An exposed tryptophan, set in a helix near two lysine-bearing loops, marks this site on a DUF4258 domain-containing protein from Methanomicrobia. The binder is a nanobody, and both chains are numbered sequentially, without an antibody numbering scheme. All structures and binding outcomes here are computed, not measured.

Target: MSNKIKVIITRHAVERLFERRPTWYRKISGEIVANIIVNVIRSGKCLERKKRRGDDEEVSMRFSTSKYTICCTKVNDDTLIVTTIMNTKGMTEEYKMAIKLYSIESPYRGVTFIVSNPAKEIERWMREWAQRDMEKQAVLER

Starting nanobody, the first lead: EVQLVESGGGLVQAGGSLRLSCVASGITVSTSLLAWYRQPPGNERDWVATIFNGVTEYADSVKGRFTVSRDNAKNTLYLQMNSLEPEDTATYYCWDFDDEIWGQGTLVTVSS

Structure prediction before any mutation:
């Protein structure tokens, strides 16, 4: 296990965070968004699932705190891709039971995280999401 | 029930300093996404600063003059305001992003 873990945040994950939190737009920076994500990986309860895909094995991981659940793909021993973010309160009862019965403490508690995304890239995705949301609301009001 | 209670506002002369407090209950300040906002008389609320997990950010108008800190044992968020200007006159609010709860506010008046 590497002492440094690279975290790659997807546009989709950022859009999911704001989809349920439109009032956060303009109140929060890309650096804070990255810190929210890293904190969930560092301190959340973890469920791991392995799937076969051709000759390769895909490892997905979910990390849950009381507020956020983050889905990651483990690319290798050093790299996680954050694929989506959800509200923990909105997870299914099946998921909540799985966490209670089978989750472990995060295997990344003691590691140094390196977020590959510049804060400005995350902020650009936030602005683009907000612009689409405003255009969507304007159409609905017509 | 989540509650935020601001205090420490008052009248201060330009160039002076003041420290505001936001005492929280129903949440843990050290693990919460919190912010300070202010509302100048007759205006909308403006963002001042945000803190989460040791990361802080400030509006350009207050950078270098205002500092956010916390006391986890007292479950309290602070706003230290230095080099105050008349334009800093406002009611200051603590905000909890996840619960979308405001405090009652505390009035700061900066005289010239």
């Amino acid at each position: 296990m590497s002492n440094k873990i690279k975290v790659i945040i997807t546009r989709h994950a950022v859009e999911r965070l704001f989809e349920r939190r439109p009032t956060w737009y303009r109140k929060i920076s890309g650096e804070i968004v990255a810190n929210i994500i890293v904190n969930v990986i560092r301190s959340g309860k973890c469920l791991e699932r392995k799937k076969r895909r051709g000759d390769d094995e895909e490892v997905s991981m979910r990390f849950s705190t009381s507020k956020y659940t983050i889905c990651c793909t483990k690319v290798n021993d050093d790299t996680l891709i954050v694929t989506t973010i959800m509200n923990t309160k909105g997870m299914t009862e099946e998921y909540k039971m799985a966490i209670k019965l089978y989750s472990i403490e995060s295997p990344y508690r003691g590691v140094t995280f390196i977020v590959s995304n510049p804060a400005k890239e995350i902020e650009r995705w936030m602005r683009e999401w907000a612009q689409r949301d405003m255009e969507k609301q304007a159409v609905l009001e017509r | 029930e989540v509650q935020l209670v601001e205090s420490g506002g008052g009248l201060v002369q330009a160039g002076g300093s003041l420290r505001l407090s936001c005492v929280a209950s129903g949440i843990t300040v050290s693990t919460s996404l919190l912010a300070w906002y202010r509302q100048p008389p007759g205006n909308e609320r403006d963002w001042v600063a945000t803190i989460f997990n040791g990361v802080t950010e400030y509006a350009d108008s207050v950078k270098g003059r205002f500092t956010v800190s916390r006391d986890n044992a007292k479950n309290t968020l602070y706003l230290q305001m230095n080099s105050l200007e008349p334009e800093d006159t406002a009611t200051y609010y603590c905000w909890d992003f996840d619960d979308e709860i405001w405090g009652q506010g505390t009035l700061v008046t900066v005289s010239s």

## Positions 52 and 97

What happens with asparagine in place of the binder's Phe52 and tryptophan in place of Phe97? Predicted affinity decreases sharply, and no reliable pose emerges. In the current lead, Phe52 in CDR2 lies against target Asn35, Ile36 and Asn39, while Phe97 in CDR3 meets target Trp24 and Lys27. Lost packing at one or crowding at the other could be responsible.

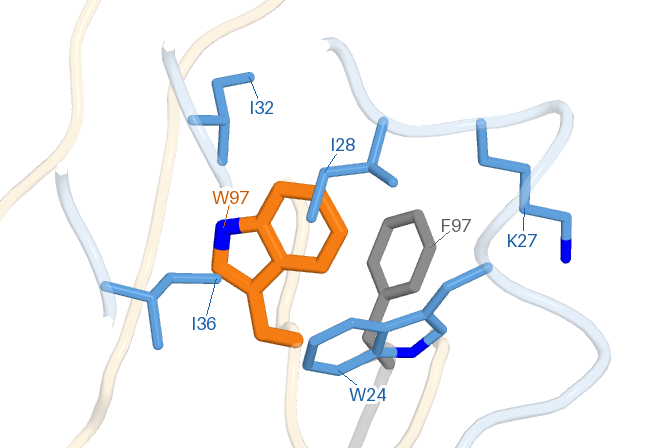
Tryptophan in place of Phe97 near target Trp24 and Lys27, with the old side chain gray, the new one orange and target residues blue. Each close-up shows one of several predicted models, with close polar atoms joined by dashes; a bond that most other predictions lack is treated as absent in the text.

## Positions 98 and 100

How does leucine fare in place of both Asp98 and Glu100? Computed binding goes far down, leaving the pose uncertain. Asp98 forms a salt bridge with target Lys67 and a hydrogen bond with Tyr68, and Glu100 hydrogen-bonds to target Thr23. Leucine's side chain can do none of this.

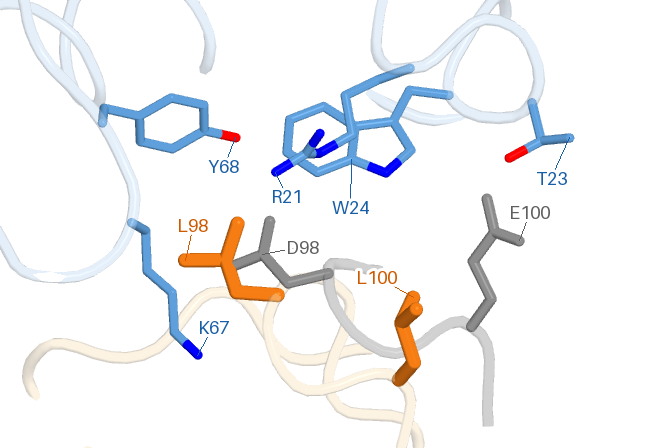
Leucines at 98 and 100, with target Thr23, Lys67 and Tyr68.

## Positions 33 and 52

What about glutamine in place of both Leu33 and Phe52? The pair is expected to hurt greatly and yields no dependable pose. Leu33 in CDR1 rests on target Trp24, so both changes put polar amides where nonpolar groups were packing.

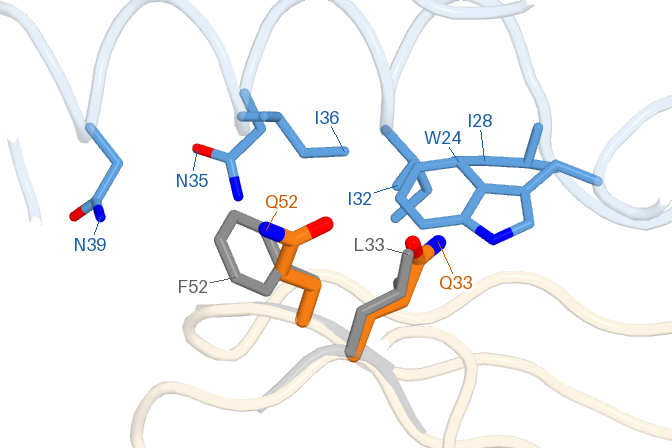
Glutamines at 33 and 52, overlaid on the lead's pose near target Trp24 and Ile36.

## Positions 32, 52 and 98

What follows from glutamate in place of Ser32, tyrosine in place of Phe52 and glycine in place of Asp98? Predicted affinity increases, and this variant becomes the current lead. Tyr52 keeps the aromatic packing, adds target Ile32 and hydrogen-bonds to Asn39, while binder Asn53 switches its bond from target Asn39 to Asn35. Gly98 gives up the salt bridge to target Lys67, but binder Glu32 and Asp99 each form one. No single change can be credited.

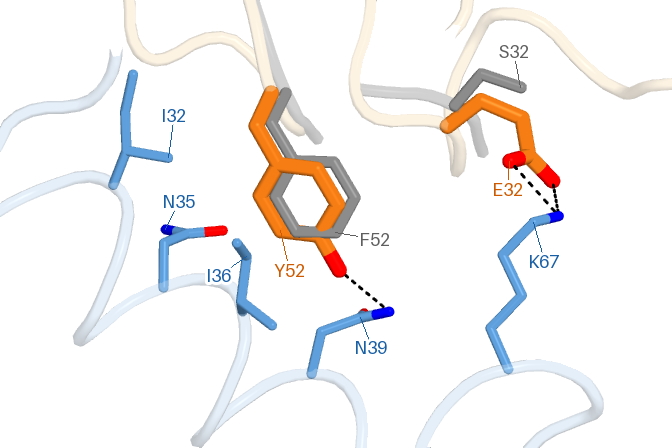
Tyrosine at 52 and glutamate at 32, with target Ile32, Asn39 and Lys67.

## Positions 57 and 98

And glutamine in place of Glu57, with glutamate in place of Gly98? These are expected to enhance affinity, and both carry forward. Glu57 only leans on target Ser29, whereas Gln57 also reaches Ile28 and bonds to Ser29's backbone. Removing a negative charge near target Glu31 may help too. Glu98 fills space that glycine left empty, contacting target Trp24, Lys67 and Tyr68 and hydrogen-bonding to Tyr68.

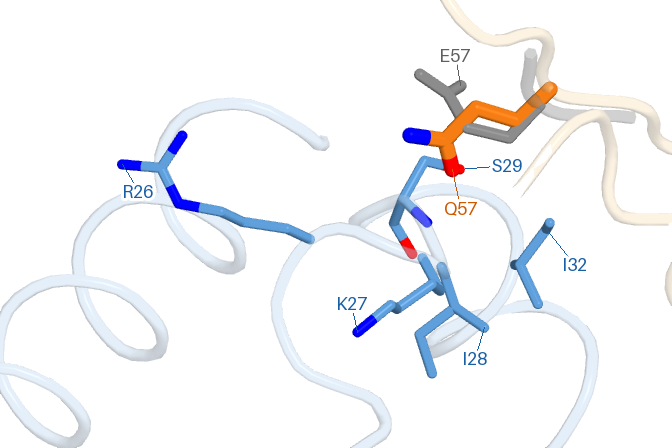
Glutamine in place of Glu57, beside target Ile28 and Ser29.

## Positions 32 and 97

How do arginine in place of Glu32 and aspartate in place of Phe97 perform? They are computed to be highly unfavorable. Arg32 has no lasting target contact. Asp97 gains a salt bridge to target Lys67 but leaves Lys27, and binder Leu33 slips from target Trp24 and Ile28 to Ile36. The new charge pairing apparently cannot offset the disturbed packing.

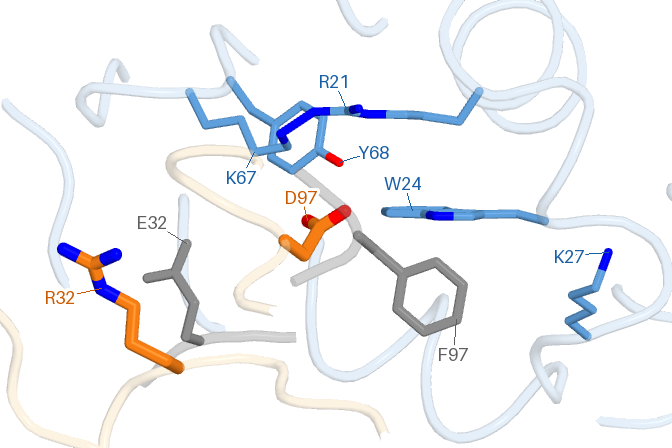
Aspartate at 97 and arginine at 32, with target Trp24, Lys27 and Lys67.

## Positions 32 and 98

What does glutamine do in place of both Glu32 and Glu98? Computed binding goes down. Gln32 loses the salt bridge to target Lys67, and Gln98 only grazes Lys67 and Tyr68. Since the shapes hardly change, this loop may prefer some negative charge nearby.

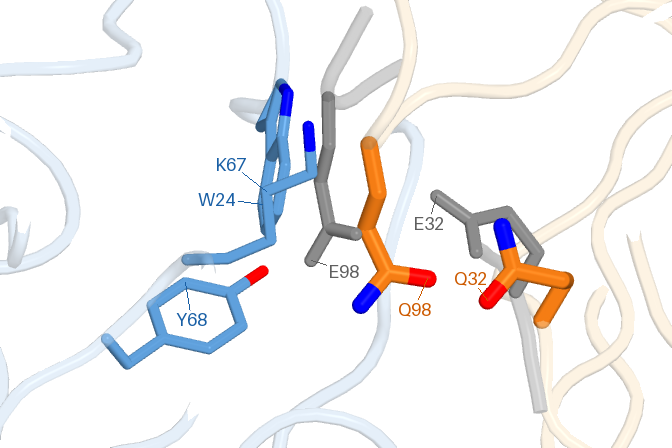
Glutamines at 32 and 98, with target Trp24, Lys67 and Tyr68.

## Positions 33, 52 and 98

What comes of valine in place of Leu33, histidine in place of Tyr52 and tyrosine in place of Glu98? A large decrease in affinity is predicted. The shorter Val33 touches target Ile36 instead of Trp24 and Ile28. His52 keeps its packing but bonds to target Asn35 rather than Asn39, and Tyr98 loses both Trp24 and the bond to Tyr68. Thinner coverage of the target's tryptophan may contribute.

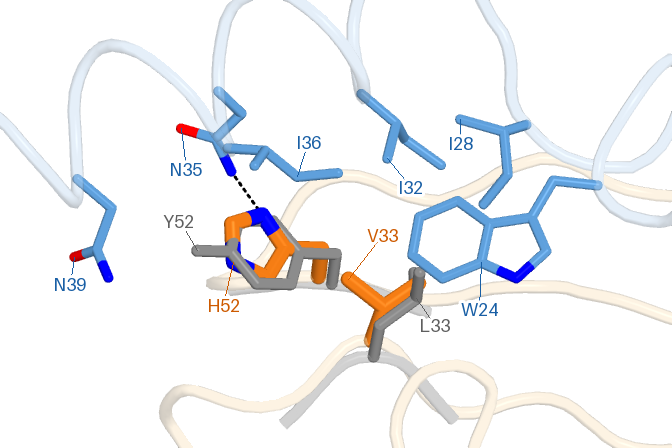
Histidine at 52 and valine at 33, with target Trp24, Asn35 and Ile36.

## Positions 32, 52 and 97

What results from aspartate in place of Glu32, arginine in place of Tyr52 and threonine in place of Phe97? Predicted affinity decreases steeply, with no trustworthy pose. Two aromatic rings go at once, and a charge lands where Tyr52 covered target Ile32 and Ile36, plausibly a poor match.

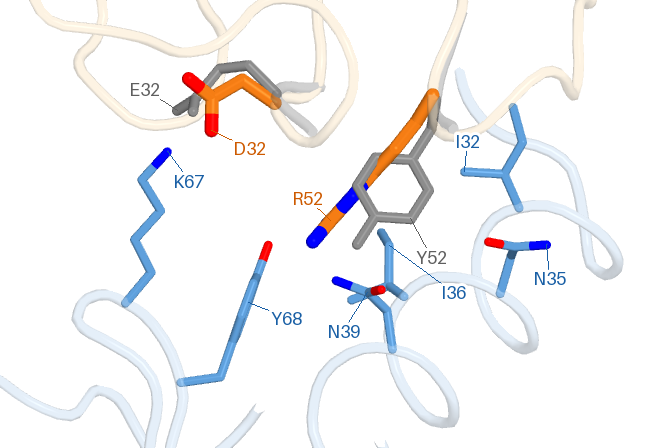
Arginine at 52 and aspartate at 32, overlaid on the lead's pose near target Ile36 and Lys67.

## Positions 32, 52 and 97 again

And glutamine in place of Glu32, arginine in place of Tyr52 and tyrosine in place of Phe97? This set is expected to reduce affinity severely, and the pose is again unresolved. Keeping a ring at 97, opposite target Trp24, is not enough. Arg52 is a shared suspect, though never tested alone.

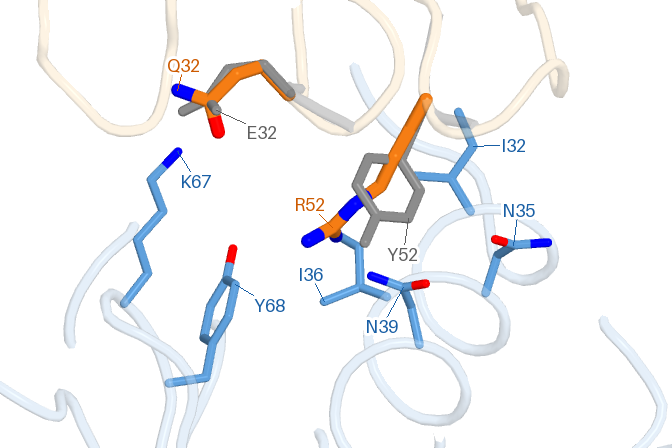
Arginine at 52 and glutamine at 32, overlaid on the lead's pose near target Ile32 and Lys67.

## Positions 33 and 98

How about tryptophan in place of Leu33 and serine in place of Glu98? Computed binding goes down heavily, without a credible pose. Both original residues touch target Trp24. Tryptophan may be too bulky for leucine's space, and serine too short to reach target Tyr68.

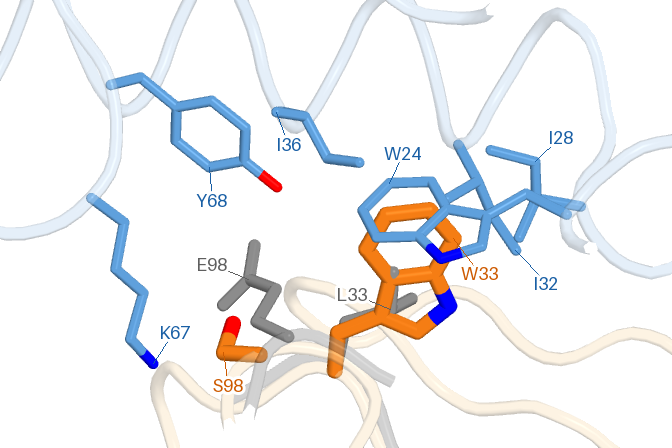
Tryptophan at 33 and serine at 98, overlaid on the lead's pose near target Trp24 and Tyr68.

## Positions 97 and 98

What is the effect of glutamine in place of Phe97 and valine in place of Glu98? It is computed to be very unfavorable, and no clear pose forms. The changes remove the ring against target Trp24 and Lys27 along with the group that bonds to Tyr68, probably undermining CDR3's hold.

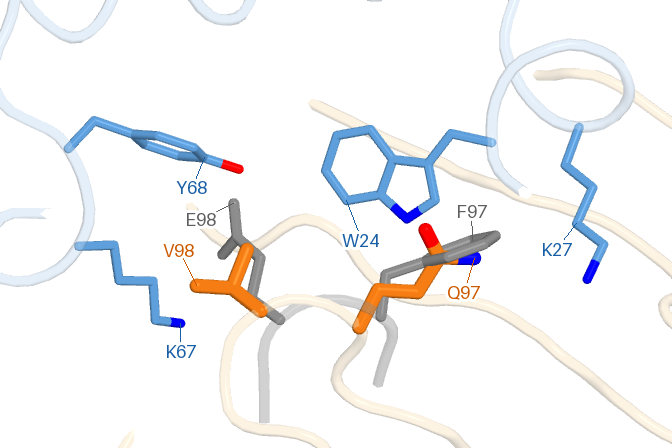
Glutamine at 97 and valine at 98, with target Trp24, Lys27 and Tyr68.

## Positions 32, 52 and 98 again

What about asparagine in place of Glu32, methionine in place of Tyr52 and histidine in place of Glu98? Together they are expected to hurt substantially. His98 preserves glutamate's contacts, but Asn32 leaves target Lys67, Met52 loses Asn39, and binder Asn53 no longer bonds to target Asn35. Nonpolar packing alone may not satisfy this helix.

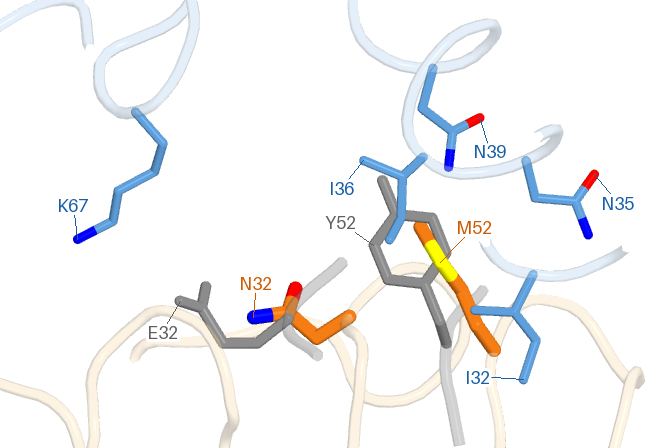
Methionine at 52 and asparagine at 32, with target Asn35, Asn39 and Lys67.

## Positions 52 and 55

How do serine in place of Tyr52 and leucine in place of Val55 fare? Predicted affinity decreases greatly. Ser52 retains only target Ile32, and neighboring CDR2 residues lose contacts too. Leu55 adds target Asn35, which seems small compensation for the missing ring.

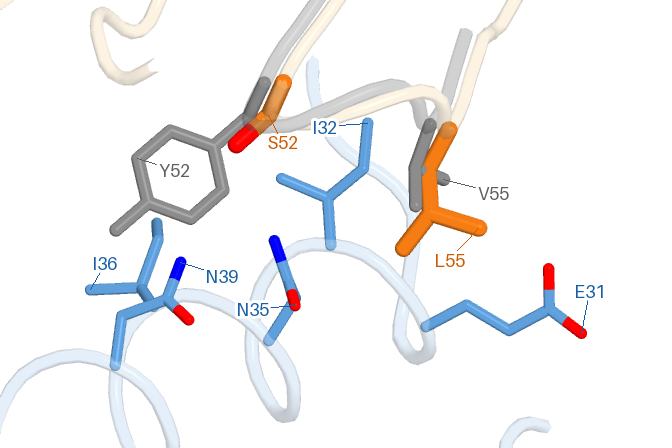
Serine at 52 and leucine at 55, with target Glu31, Ile32 and Asn35.

## Positions 33, 52 and 99

What follows from aspartate in place of Leu33, glycine in place of Tyr52 and glutamate in place of Asp99? Computed binding goes far down, and the pose is indeterminate. Asp99 only brushes target Lys67 in the current lead, so likelier causes are a charge facing target Trp24 and Ile28 and the gap left at 52.

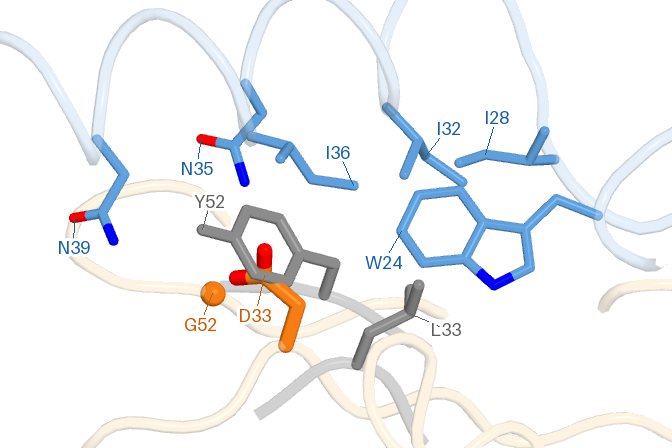
Aspartate at 33 and glycine at 52, overlaid on the lead's pose near target Trp24, Ile28 and Ile36.

## Positions 28 and 32

And aspartate in place of the binder's Thr28, with serine in place of Glu32? This is expected to help, and both changes are kept. Position 28 has no stable target contact before or after, and Ser32 surrenders the salt bridge to target Lys67, which binder Asp99 now engages. The contacts do not explain the gain, but they show that Glu32's bridge is dispensable here.

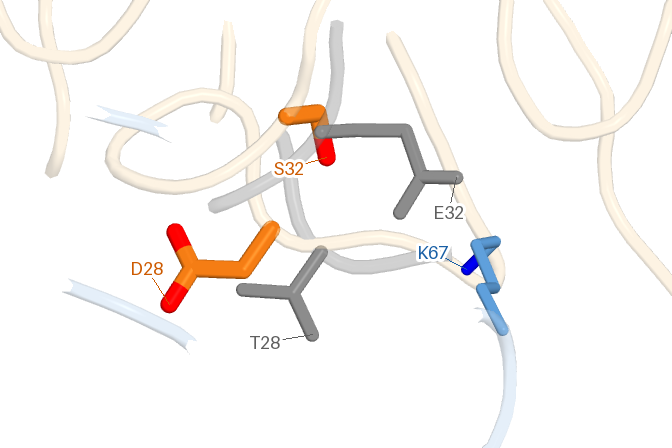
Aspartate at 28 and serine at 32, with target Lys67.

## What the predictions favor

The best design carries Asp28, Tyr52, Gln57 and Glu98, with Ser32 restored. Its modelled interface is confident, and its predicted affinity is far above the starting nanobody's.

Final nanobody: EVQLVESGGGLVQAGGSLRLSCVASGIDVSTSLLAWYRQPPGNERDWVATIYNGVTQYADSVKGRFTVSRDNAKNTLYLQMNSLEPEDTATYYCWDFEDEIWGQGTLVTVSS

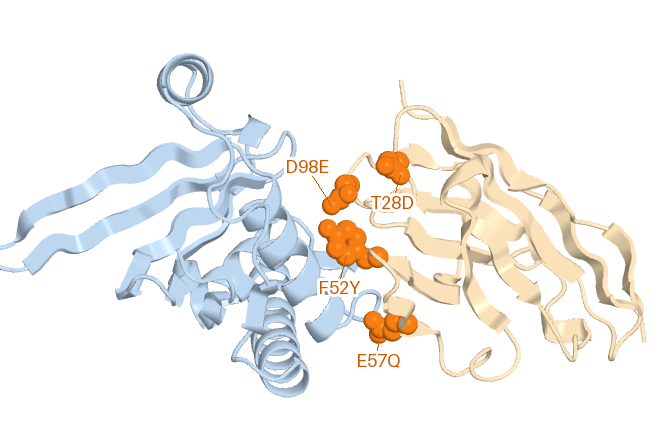
The final complex, with the target pale blue, the binder pale orange and side chains that differ from the start as orange spheres.

The predictions favor nonpolar cover for target Trp24, from a medium-sized leucine at binder position 33 and phenylalanine at 97. Position 52 suits an aromatic ring along target Ile32 and Ile36, with tyrosine also bonding to Asn39. Binder Thr50 and neutral Gln57 hydrogen-bond to the target backbone at Lys27 and Ser29. Opposite target Lys67 and Tyr68, the favored arrangement is acidic: Glu98 for packing and a hydrogen bond, Asp99 for a salt bridge.

Although changes were always tested in combination, the predictions argue against shrinking or charging position 52, replacing Leu33 or Phe97, and stripping the negative charge from CDR3.